Engineer: The target is a GNAT family acetyltransferase from Roseobacteraceae. The site spans an acidic helix, neighbouring strands and loops, and the end of another helix. The binder is an antibody Fv.

Target: MLVYNPNLTEILPLFRGLHNFHVCLSPHVYHAEGTDAELLLHLQELRDEGAVIYAIDAGWGLVAYLLAYAEETSGDAFRRAASRMTIDHLYIAPTHRGRGLGHQLIAALEADMRAKGGSHWRVGQDATNVSATEFYVAVGARRRVLFLEKRLYPS

Starting design: VH: QVQLEQSGAEVKKPGSSVKVSCKASGPIENYGAASWVRQAPGQGLEWMGRIYPYRGVTNYAQKFQGRVTFTADKSTATSYMELRSLKSEDTAVYYCARIDREKNSRGLGVWGLGTTVTVSS VL: DIVMTQSPLSLPVIPGEPASISCRSSQSLVNLFGDTWLDWYLQKPGQSPQLLIYLASDRFSGVPDRFSGSGSGTDFTLTISRVEAEDVGVYYCLQSKRNTPWTFGGGTKLEIK

Folding the sequences together gives this model.
């Protein structure tokens, strides 16, 4: 069942799961030392700036969520003005993967965007997260920007 | 009662630095990101920037980029504003302000009393 | 940066009468979800600023209902239905649009005739 802007405490276990996944995938970028209170305050800071959350309730708790925020840019001497959503979090509990929940969350975001005149959404993705990239391509997203990194010192 | 306690007034010489503190009283979950706002004598309010300590994001107004640093001590709910290379035009009252989550506002609902910084030769 | 223009600069009023303060932004302050990122603040003489209105029209806790905010897009108005002596001070609008440096308007001094 689709839920809009649930209580952040209900999101926190899923956000912990997302964070743990990133720690496993990219331990040189993410550390596991954040407390639940710190993660909740992180979510609260996102909500303070107007982030919206779409979630799926399995009856006993939330099993998936998408967190996104609107960006409006006026453009400048060479960039066009833009009105878009940026997806910051997308997570599905491991026990509920493969059931189309990610597609349901994206569809909910897109429906709200179509109703309100939004033109596109974007998401940043760790290059090694191939499964998330394949998911976004499957829902119709295209790669547009590539970020490259050179580390200057051994870790 | 004061909810944001700022450090006391300071008198500084041109070219020096100042660091103003702002401590939130009560539970940290009642406050959002910290903004810093200054007001020169007889002038309007000027936003200097804000810090999101739990997202690790800091935004500075262009005018102060390169001269100001915001930091936060999450364990004491204290934010800091350091302004370097002080000039006489930096003479102002420096306010900290935060979103009031307890009252569910999206605006700067909590303000310190201000810290007067005087820069004179 | 988004430029915020307030008018008038000075507003003398008779107690009990309405007052209206205008604020115009150089860019739209509305996001895709209809949130309008415009605040109003009052700074009474010798005091810190205090929040009156956020999201263009939402009254902050404890603010009397004689204060109301309206407007959309780029044009905003703070209205005081019946001015009281305690309302004297300088009123500022603030745009708090995401991913921009926030900017205050220049202020409107409300004073009793």
């Amino acid at each position: 069942m689709l839920v809009y802007n649930p209580n952040l405490t209900e999101i926190l276990p899923l956000f912990r799961g997302l964070h743990n996944f990133h720690v496993c995938l990219s331990p040189h970028v993410y550390h596991a030392e954040g407390t639940d209170a710190e993660l909740l305050l992180h979510l609260q800071e996102l909500r303070d700036e107007g982030a919206v959350i779409y979630a799926i309730d399995a009856g006993w708790g939330l099993v998936a969520y998408l967190l996104a925020y609107a960006e409006e840019t006026s453009g400048d001497a060479f960039r066009r003005a833009a009105s878009r959503m940026t997806i910051d979090h997308l997570y599905i509990a491991p026990t509920h993967r493969g059931r189309g929940l990610g597609h349901q969350l994206i569809a909910a975001l897109e429906a709200d965007m179509r109703a309100k005149g939004g033109s596109h959404w974007r998401v940043g993705q760790d290059a090694t997260n191939v499964s998330a990239t394949e998911f976004y391509v499957a829902v119709g997203a295209r790669r547009r920007v590539l970020f490259l990194e050179k580390r200057l010192y051994p870790s | 009662q004061v909810q944001l306690e700022q450090s006391g007034a300071e008198v500084k010489k041109p070219g020096s630095s100042v660091k103003v503190s702002c401590k939130a009283s009560g539970p940290i979950e009642n406050y959002g990101a910290a903004s810093w706002v200054r007001q020169a004598p007889g002038q309007g309010l000027e936003w200097m920037g804000r810090i999101y300590p739990y997202r690790g994001v800091t935004n500075y107004a262009q005018k102060f980029q390169g001269r100001v640093t915001f930091t936060a001590d999450k364990s004491t709910a204290t934010s800091y504003m350091e302004l370097r290379s002080l000039k006489s035009e930096d003479t102002a009252v420096y306010y900290c302000a935060r979103i009031d989550r307890e009252k569910n506002s999206r605006g700067l609902g909590v303000w310190g009393l201000g810290t007067t910084v005087t820069v004179s030769s | 940066d988004i430029v915020m223009t307030q008018s008038p600069l000075s507003l003398p009023v008779i107690p009990g009468e309405p007052a209206s303060i205008s604020c115009r932004s150089s860019q739209s302050l509305v996001n895709l979800f209809g949130d309008t990122w415009l605040d109003w603040y009052l700074q009474k003489p010798g005091q810190s600023p205090q929040l009156l209105i956020y999201l263009a029209s939402d009254r902050f806790s404890g603010v009397p209902d004689r204060f109301s905010g309206s407007g959309s897009g780029t044009d905003f108005t703070l209205t005081i239905s019946r001015v009281e002596a305690e309302d004297v001070g300088v009123y500022y609008c603030l745009q708090s649009k995401r991913n921009t440096p926030w900017t205050f308007g220049g202020g409107t001094k409300l004073e009793i005739k």

Analyst: All structures and outcomes here are computed predictions, unconfirmed by experiment. Numbering is sequential along each chain, not by antibody convention. Binder residues carry VH or VL, and the rest are the target's. The parent sequence is the best design so far.

Engineer: What comes of VH p.Tyr52Phe/p.Ile99Phe with VL p.Lys97Gln?

Analyst: VH Tyr52 lies against Glu45 and Glu49, hydrogen bonding to the latter, while VH Ile99 meets Asp48 and VL Lys97 meets Glu72. The trial is a predicted gain and becomes the parent sequence. Both phenylalanines keep their neighbours, without the hydrogen bond, and VL Gln97 only grazes Glu72. The hydroxyl seems dispensable, but the contacts don't explain the gain.

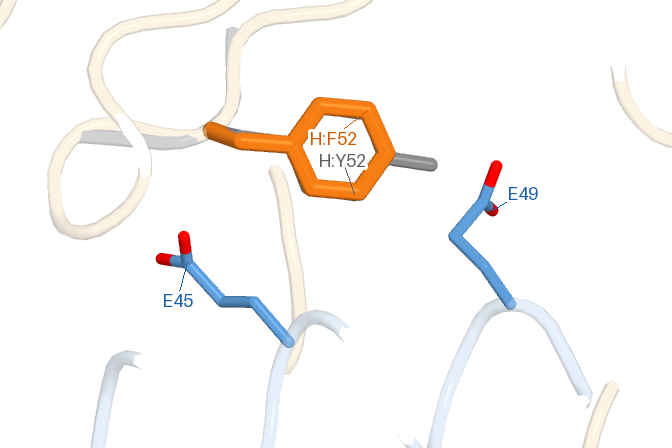
VH p.Tyr52Phe beside Glu45 and Glu49, with the old side chain gray, the new one orange and target residues blue. Dashes in these pictures mark polar contacts in a single prediction; the text follows the consensus of the predictions, so the two can differ.

Engineer: And VH p.Tyr54Met with VL p.Asn31Leu/p.Leu32Ile?

Analyst: VH Tyr54, in CDR-H2, covers Glu38, Leu41, His42 and Glu45 on the acidic helix. In CDR-L1, VL Asn31 touches Ala70, and VL Leu32 touches Met85, Lys116 and Gly118, with a backbone hydrogen bond to Glu72. Computed binding goes down, so the parent sequence stays. The methionine loses His42, VL Leu31 leaves Ala70, and the isoleucine loses Gly118 and the Glu72 bond. Any of these could contribute.

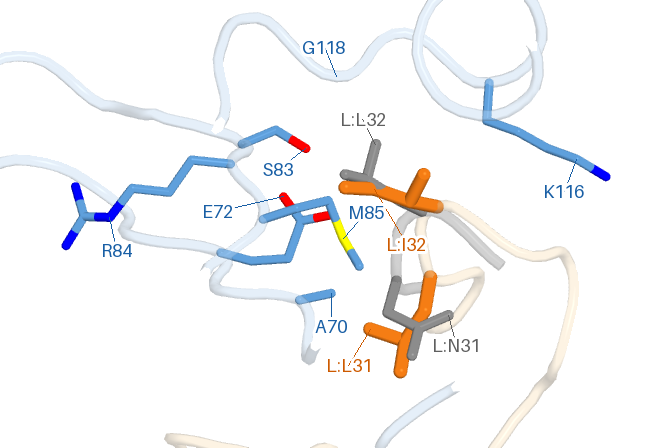
VL p.Asn31Leu/p.Leu32Ile near Ala70, Glu72, Met85 and Lys116.

Engineer: How does VH p.Ile28Pro with VL p.Asn99Pro fare?

Analyst: VH Ile28 just brushes Leu41, as VL Asn99 does Ala70 and Glu71. This is a better predicted binder, and both mutations carry forward. VH Pro28 settles against Leu41, VL Pro99 against Thr73, and VL Gln27 bonds to the Glu72 backbone. Proline restricts the backbone, so either might steady a useful loop shape.

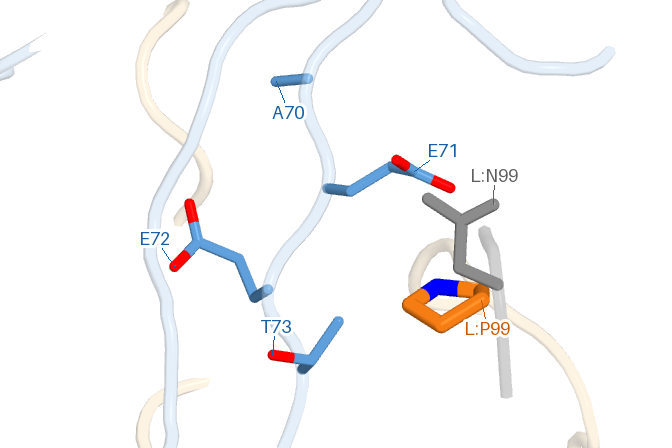
VL p.Asn99Pro alongside Ala70, Glu71, Glu72 and Thr73.

Engineer: What about VH p.Glu29Arg with VL p.Phe33Asp?

Analyst: VH Glu29 skims Leu41 and Gln44, while VL Phe33 rests on Val52, Ala68, Tyr69, Ala70 and Met85. The result is a predicted loss, and neither is kept. Both new side chains make only glancing contact. A carboxylate probably suits that largely nonpolar patch badly, though its effect isn't isolated.

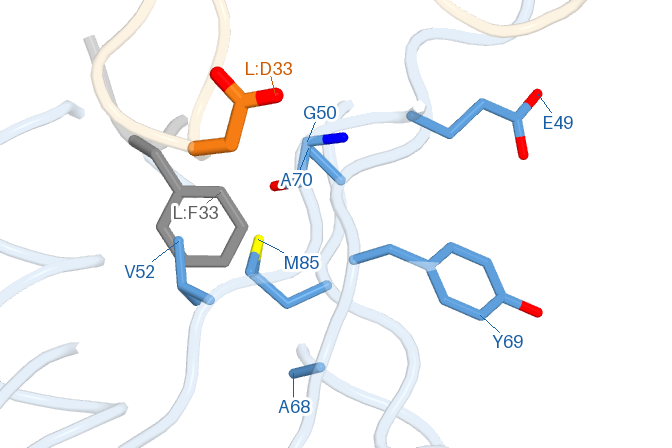
VL p.Phe33Asp facing Val52, Tyr69, Ala70 and Met85.

Engineer: And VL p.Phe33Val alone?

Analyst: The ring being replaced spans that same patch. Computed binding goes up, and valine joins the parent sequence. It retains Val52 and Met85, while neighbouring VL Leu32 picks up Lys116. A compact side chain may let the loop seat better, despite covering less surface.

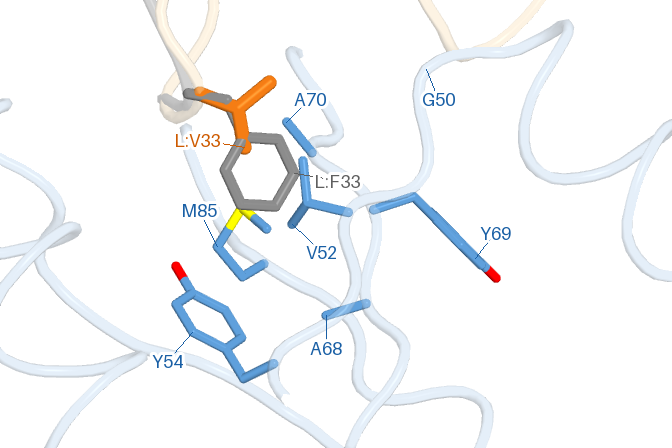
VL p.Phe33Val near Val52, Ala68, Ala70 and Met85.

Engineer: What happens with VH p.Tyr54Asp and VL p.Leu32Phe?

Analyst: VH Tyr54 lies along the acidic helix, and VL Leu32 nestles among Arg84, Met85, Lys116 and Gly118. The predicted loss is large, and both are discarded. The binder can't be placed reliably, so the new contacts are unknown. Charge repulsion and crowding are only guesses.

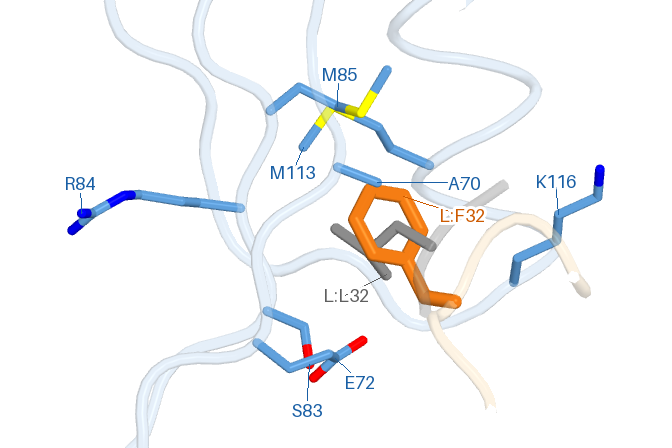
VL p.Leu32Phe with Arg84, Met85, Met113 and Lys116.

Engineer: How about VH p.Phe52Leu/p.Arg101Ser?

Analyst: VH Phe52 leans on Glu45 and Glu49. VH Arg101, in CDR-H3, touches Gln44 and forms a salt bridge with Asp48. This is a far poorer predicted binder and is dropped. Serine keeps Gln44 without the bridge, leucine adds Asp48, and the binder shifts, with VH Arg50 losing its bridge to Glu49. Lost charge pairing is a plausible cause.

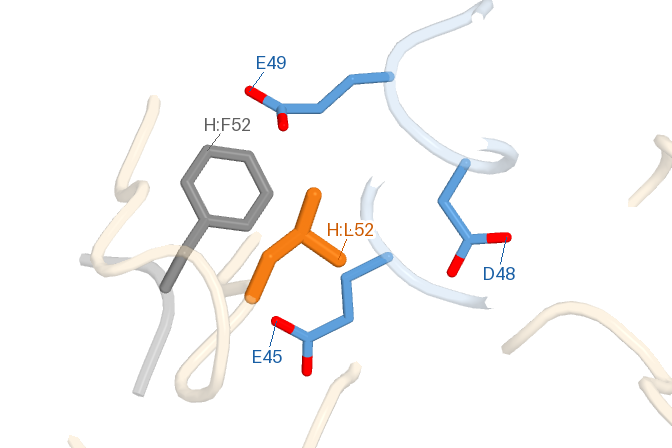
VH p.Phe52Leu beside Glu45, Asp48 and Glu49.

Engineer: What does VH p.Tyr54Asp do by itself?

Analyst: The tyrosine contacts Glu38, Leu41 and Glu45, with backbone hydrogen bonds to His42 and Glu45. Computed binding goes down sharply, so tyrosine stays. Aspartate touches Leu41 and His42 but loses Glu38 and brings negative charge close to Glu45. This mutation alone is costly, probably through repulsion and the loss of the broad ring.

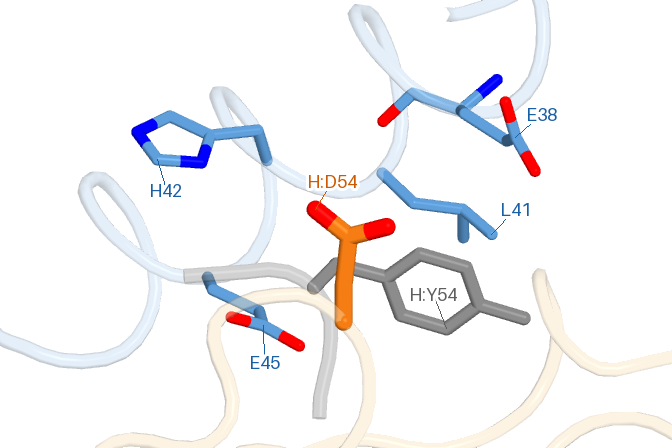
VH p.Tyr54Asp against Glu38, Leu41, His42 and Glu45.

Engineer: And VH p.Ala33Tyr/p.Tyr54Arg?

Analyst: VH Ala33 hardly reaches Asp48, and VH Tyr54 holds the helix as before. The pair brings a large predicted loss and is set aside. VH Tyr33 finds no stable partner. The arginine forms a salt bridge with Glu45, but VH Arg55 loses its own hold on that residue. Opposite charge may be no substitute for the ring, although bulk at VH position 33 could also hurt.

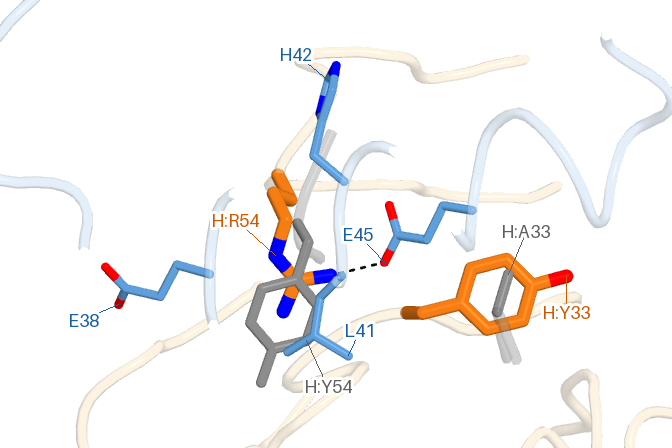
VH p.Ala33Tyr/p.Tyr54Arg with Glu38, Leu41, His42 and Glu45.

Engineer: What follows from VL p.Asn31Ser/p.Val33Thr?

Analyst: VL Asn31 contacts Ala70 and Glu72, and VL Val33 contacts Val52 and Met85. Computed binding is about level, and the parent sequence stands. Serine's contacts are fainter, while threonine keeps valine's partners, presumably because it has a similar branched shape.

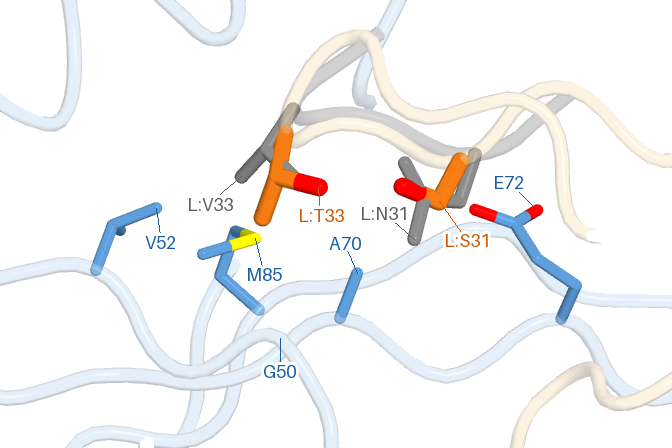
VL p.Asn31Ser/p.Val33Thr near Val52, Ala70, Glu72 and Met85.

Engineer: How does VH p.Pro28Leu/p.Gly32Tyr/p.Arg101Met turn out?

Analyst: VH Pro28 meets Leu41, VH Gly32 grazes Asp48, and VH Arg101 pairs with Asp48 beside Gln44. It is a much poorer predicted binder, and nothing carries forward. The binder repositions, with neither the leucine nor the new tyrosine holding a contact. Methionine reaches Leu40, Leu41 and Gln44 but cannot form a salt bridge. That again suggests Asp48 needs a positive partner, without isolating the effect.

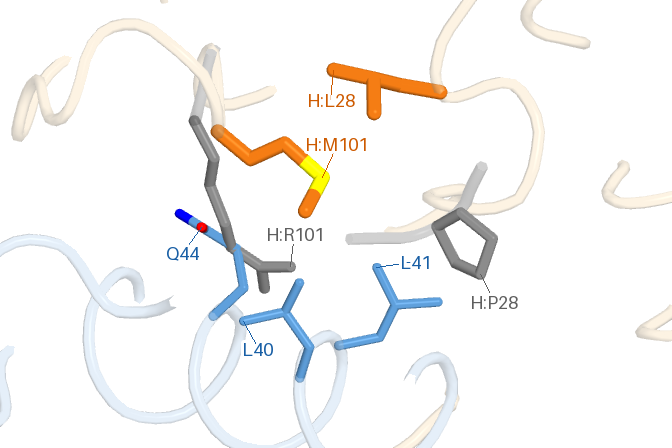
VH p.Pro28Leu/p.Arg101Met near Leu40, Leu41 and Gln44, with the old binder overlaid on the new pose.

Engineer: What about VH p.Pro53Val with VL p.Leu32Ile/p.Arg98Lys?

Analyst: VH Pro53 brushes Glu45, and VL Leu32 sits among Arg84, Met85, Lys116 and Gly118. VL Arg98, in CDR-L3, bridges to Glu49, touches Glu71, and hydrogen bonds to Tyr69 and the Glu72 backbone. Computed binding goes down steeply, leaving the parent sequence in place. Valine gains a backbone bond to Glu45, but isoleucine keeps only Arg84 and Met85, and lysine pairs with Glu72 instead. VH Arg50 also loses Glu49, so weaker pairing there may contribute.

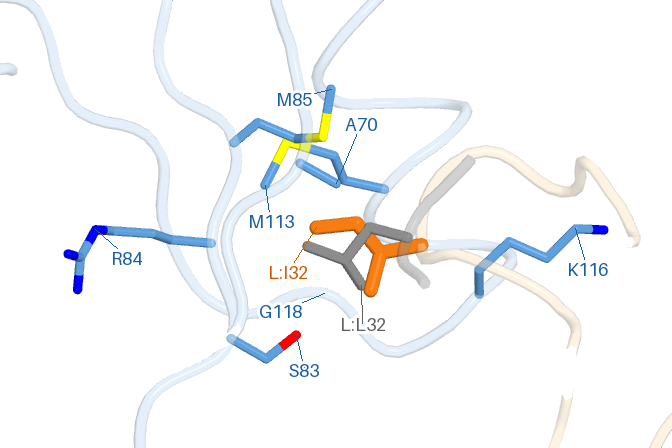
VL p.Leu32Ile among Arg84, Met85, Lys116 and Gly118.

Engineer: And VH p.Tyr54Phe with VL p.Val33Tyr?

Analyst: VH Tyr54 covers Glu38, Leu41 and Glu45, and VL Val33 covers Val52 and Met85. A predicted loss follows, and both are left behind. Phenylalanine preserves the helix contacts. VL Tyr33 adds Lys116 and the target's Tyr4, and bonds to the target's Tyr54, while VL Leu32 loses Arg84. The larger ring may unsettle the loop, though the missing VH hydroxyl could matter too.

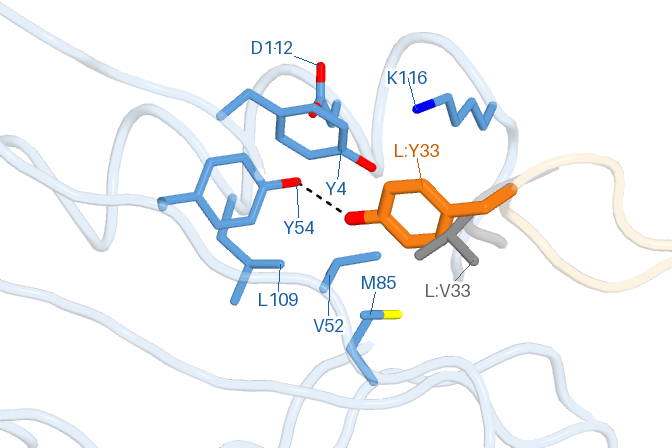
VL p.Val33Tyr with target residues Tyr4, Val52, Tyr54, Met85 and Lys116.

Engineer: What comes of VH p.Arg55Thr with VL p.Val33Phe?

Analyst: VH Arg55 runs along His42, Glu45 and Leu46 and bridges to Glu49, while VL Val33 sits on Val52 and Met85. This is a far poorer predicted binder and isn't retained. Threonine loses the bridge. Phenylalanine adds Ala70, but VL Asn31 and VL Leu32 let go of Glu72. Valine already outdoes phenylalanine in isolation, and the missing charge probably adds to the cost.

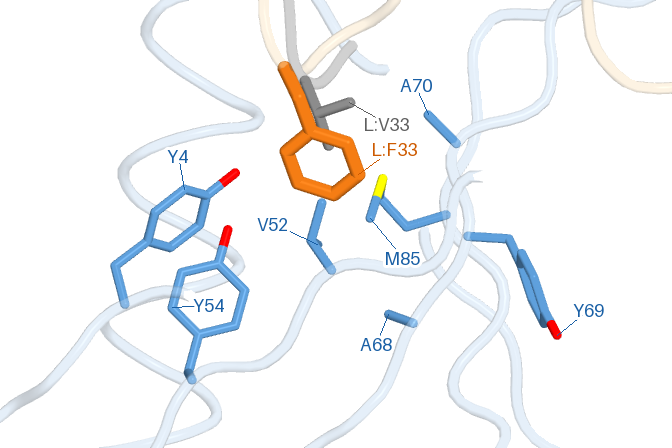
VL p.Val33Phe facing Val52, Ala70 and Met85.

Engineer: And VH p.Arg106Lys?

Analyst: VH Arg106 only skirts Arg47, Asp48 and Gly50. Predicted binding is essentially unchanged, so arginine remains. Lysine hydrogen bonds to the Arg47 backbone, perhaps too peripheral a contact to matter.

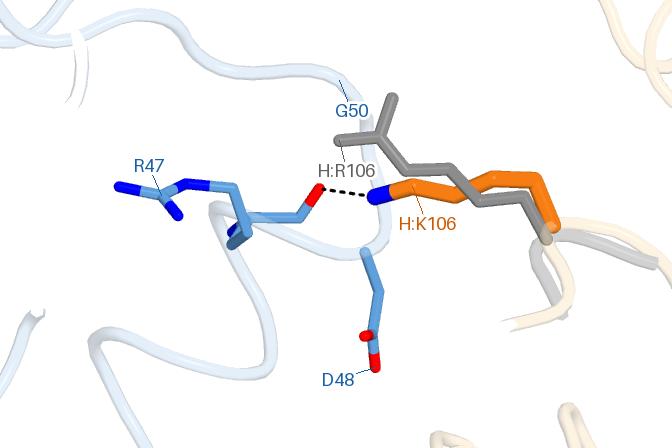
VH p.Arg106Lys beside Arg47, Asp48 and Gly50.

Engineer: Which design is best overall?

Analyst: The one carrying VH p.Ile28Pro/p.Tyr52Phe/p.Ile99Phe and VL p.Phe33Val/p.Lys97Gln/p.Asn99Pro. It is a far better predicted binder than the start, with a confidently modelled interface.

Final design: VH: QVQLEQSGAEVKKPGSSVKVSCKASGPPENYGAASWVRQAPGQGLEWMGRIFPYRGVTNYAQKFQGRVTFTADKSTATSYMELRSLKSEDTAVYYCARFDREKNSRGLGVWGLGTTVTVSS VL: DIVMTQSPLSLPVIPGEPASISCRSSQSLVNLVGDTWLDWYLQKPGQSPQLLIYLASDRFSGVPDRFSGSGSGTDFTLTISRVEAEDVGVYYCLQSQRPTPWTFGGGTKLEIK

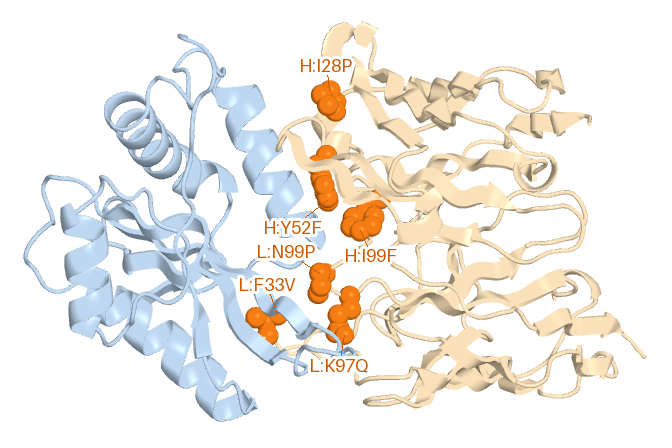
The final complex, with the target pale blue, the binder pale orange and side chains that differ from the start as orange spheres.

Engineer: What does this target want from a binder?

Analyst: The predictions favor arginines facing the acidic helix: VH Arg50, VH Arg55 and VL Arg98 at Glu49, and VH Arg101 at Asp48. Aromatic rings lie beside them at VH Phe52, VH Tyr54 and VH Phe99. Around Val52 and Met85, they favor VL Leu32 and a small, branched, uncharged residue at VL position 33. VH Pro28 and VL Pro99 suit the edges, although, like the phenylalanines, their support comes from combined mutations.

The clearest things to avoid are negative charge at VH position 54 and a bulky ring at VL position 33. Combined trials also argue against aspartate at the latter, and against replacing VL Leu32 or the bridging arginines, even with similar side chains.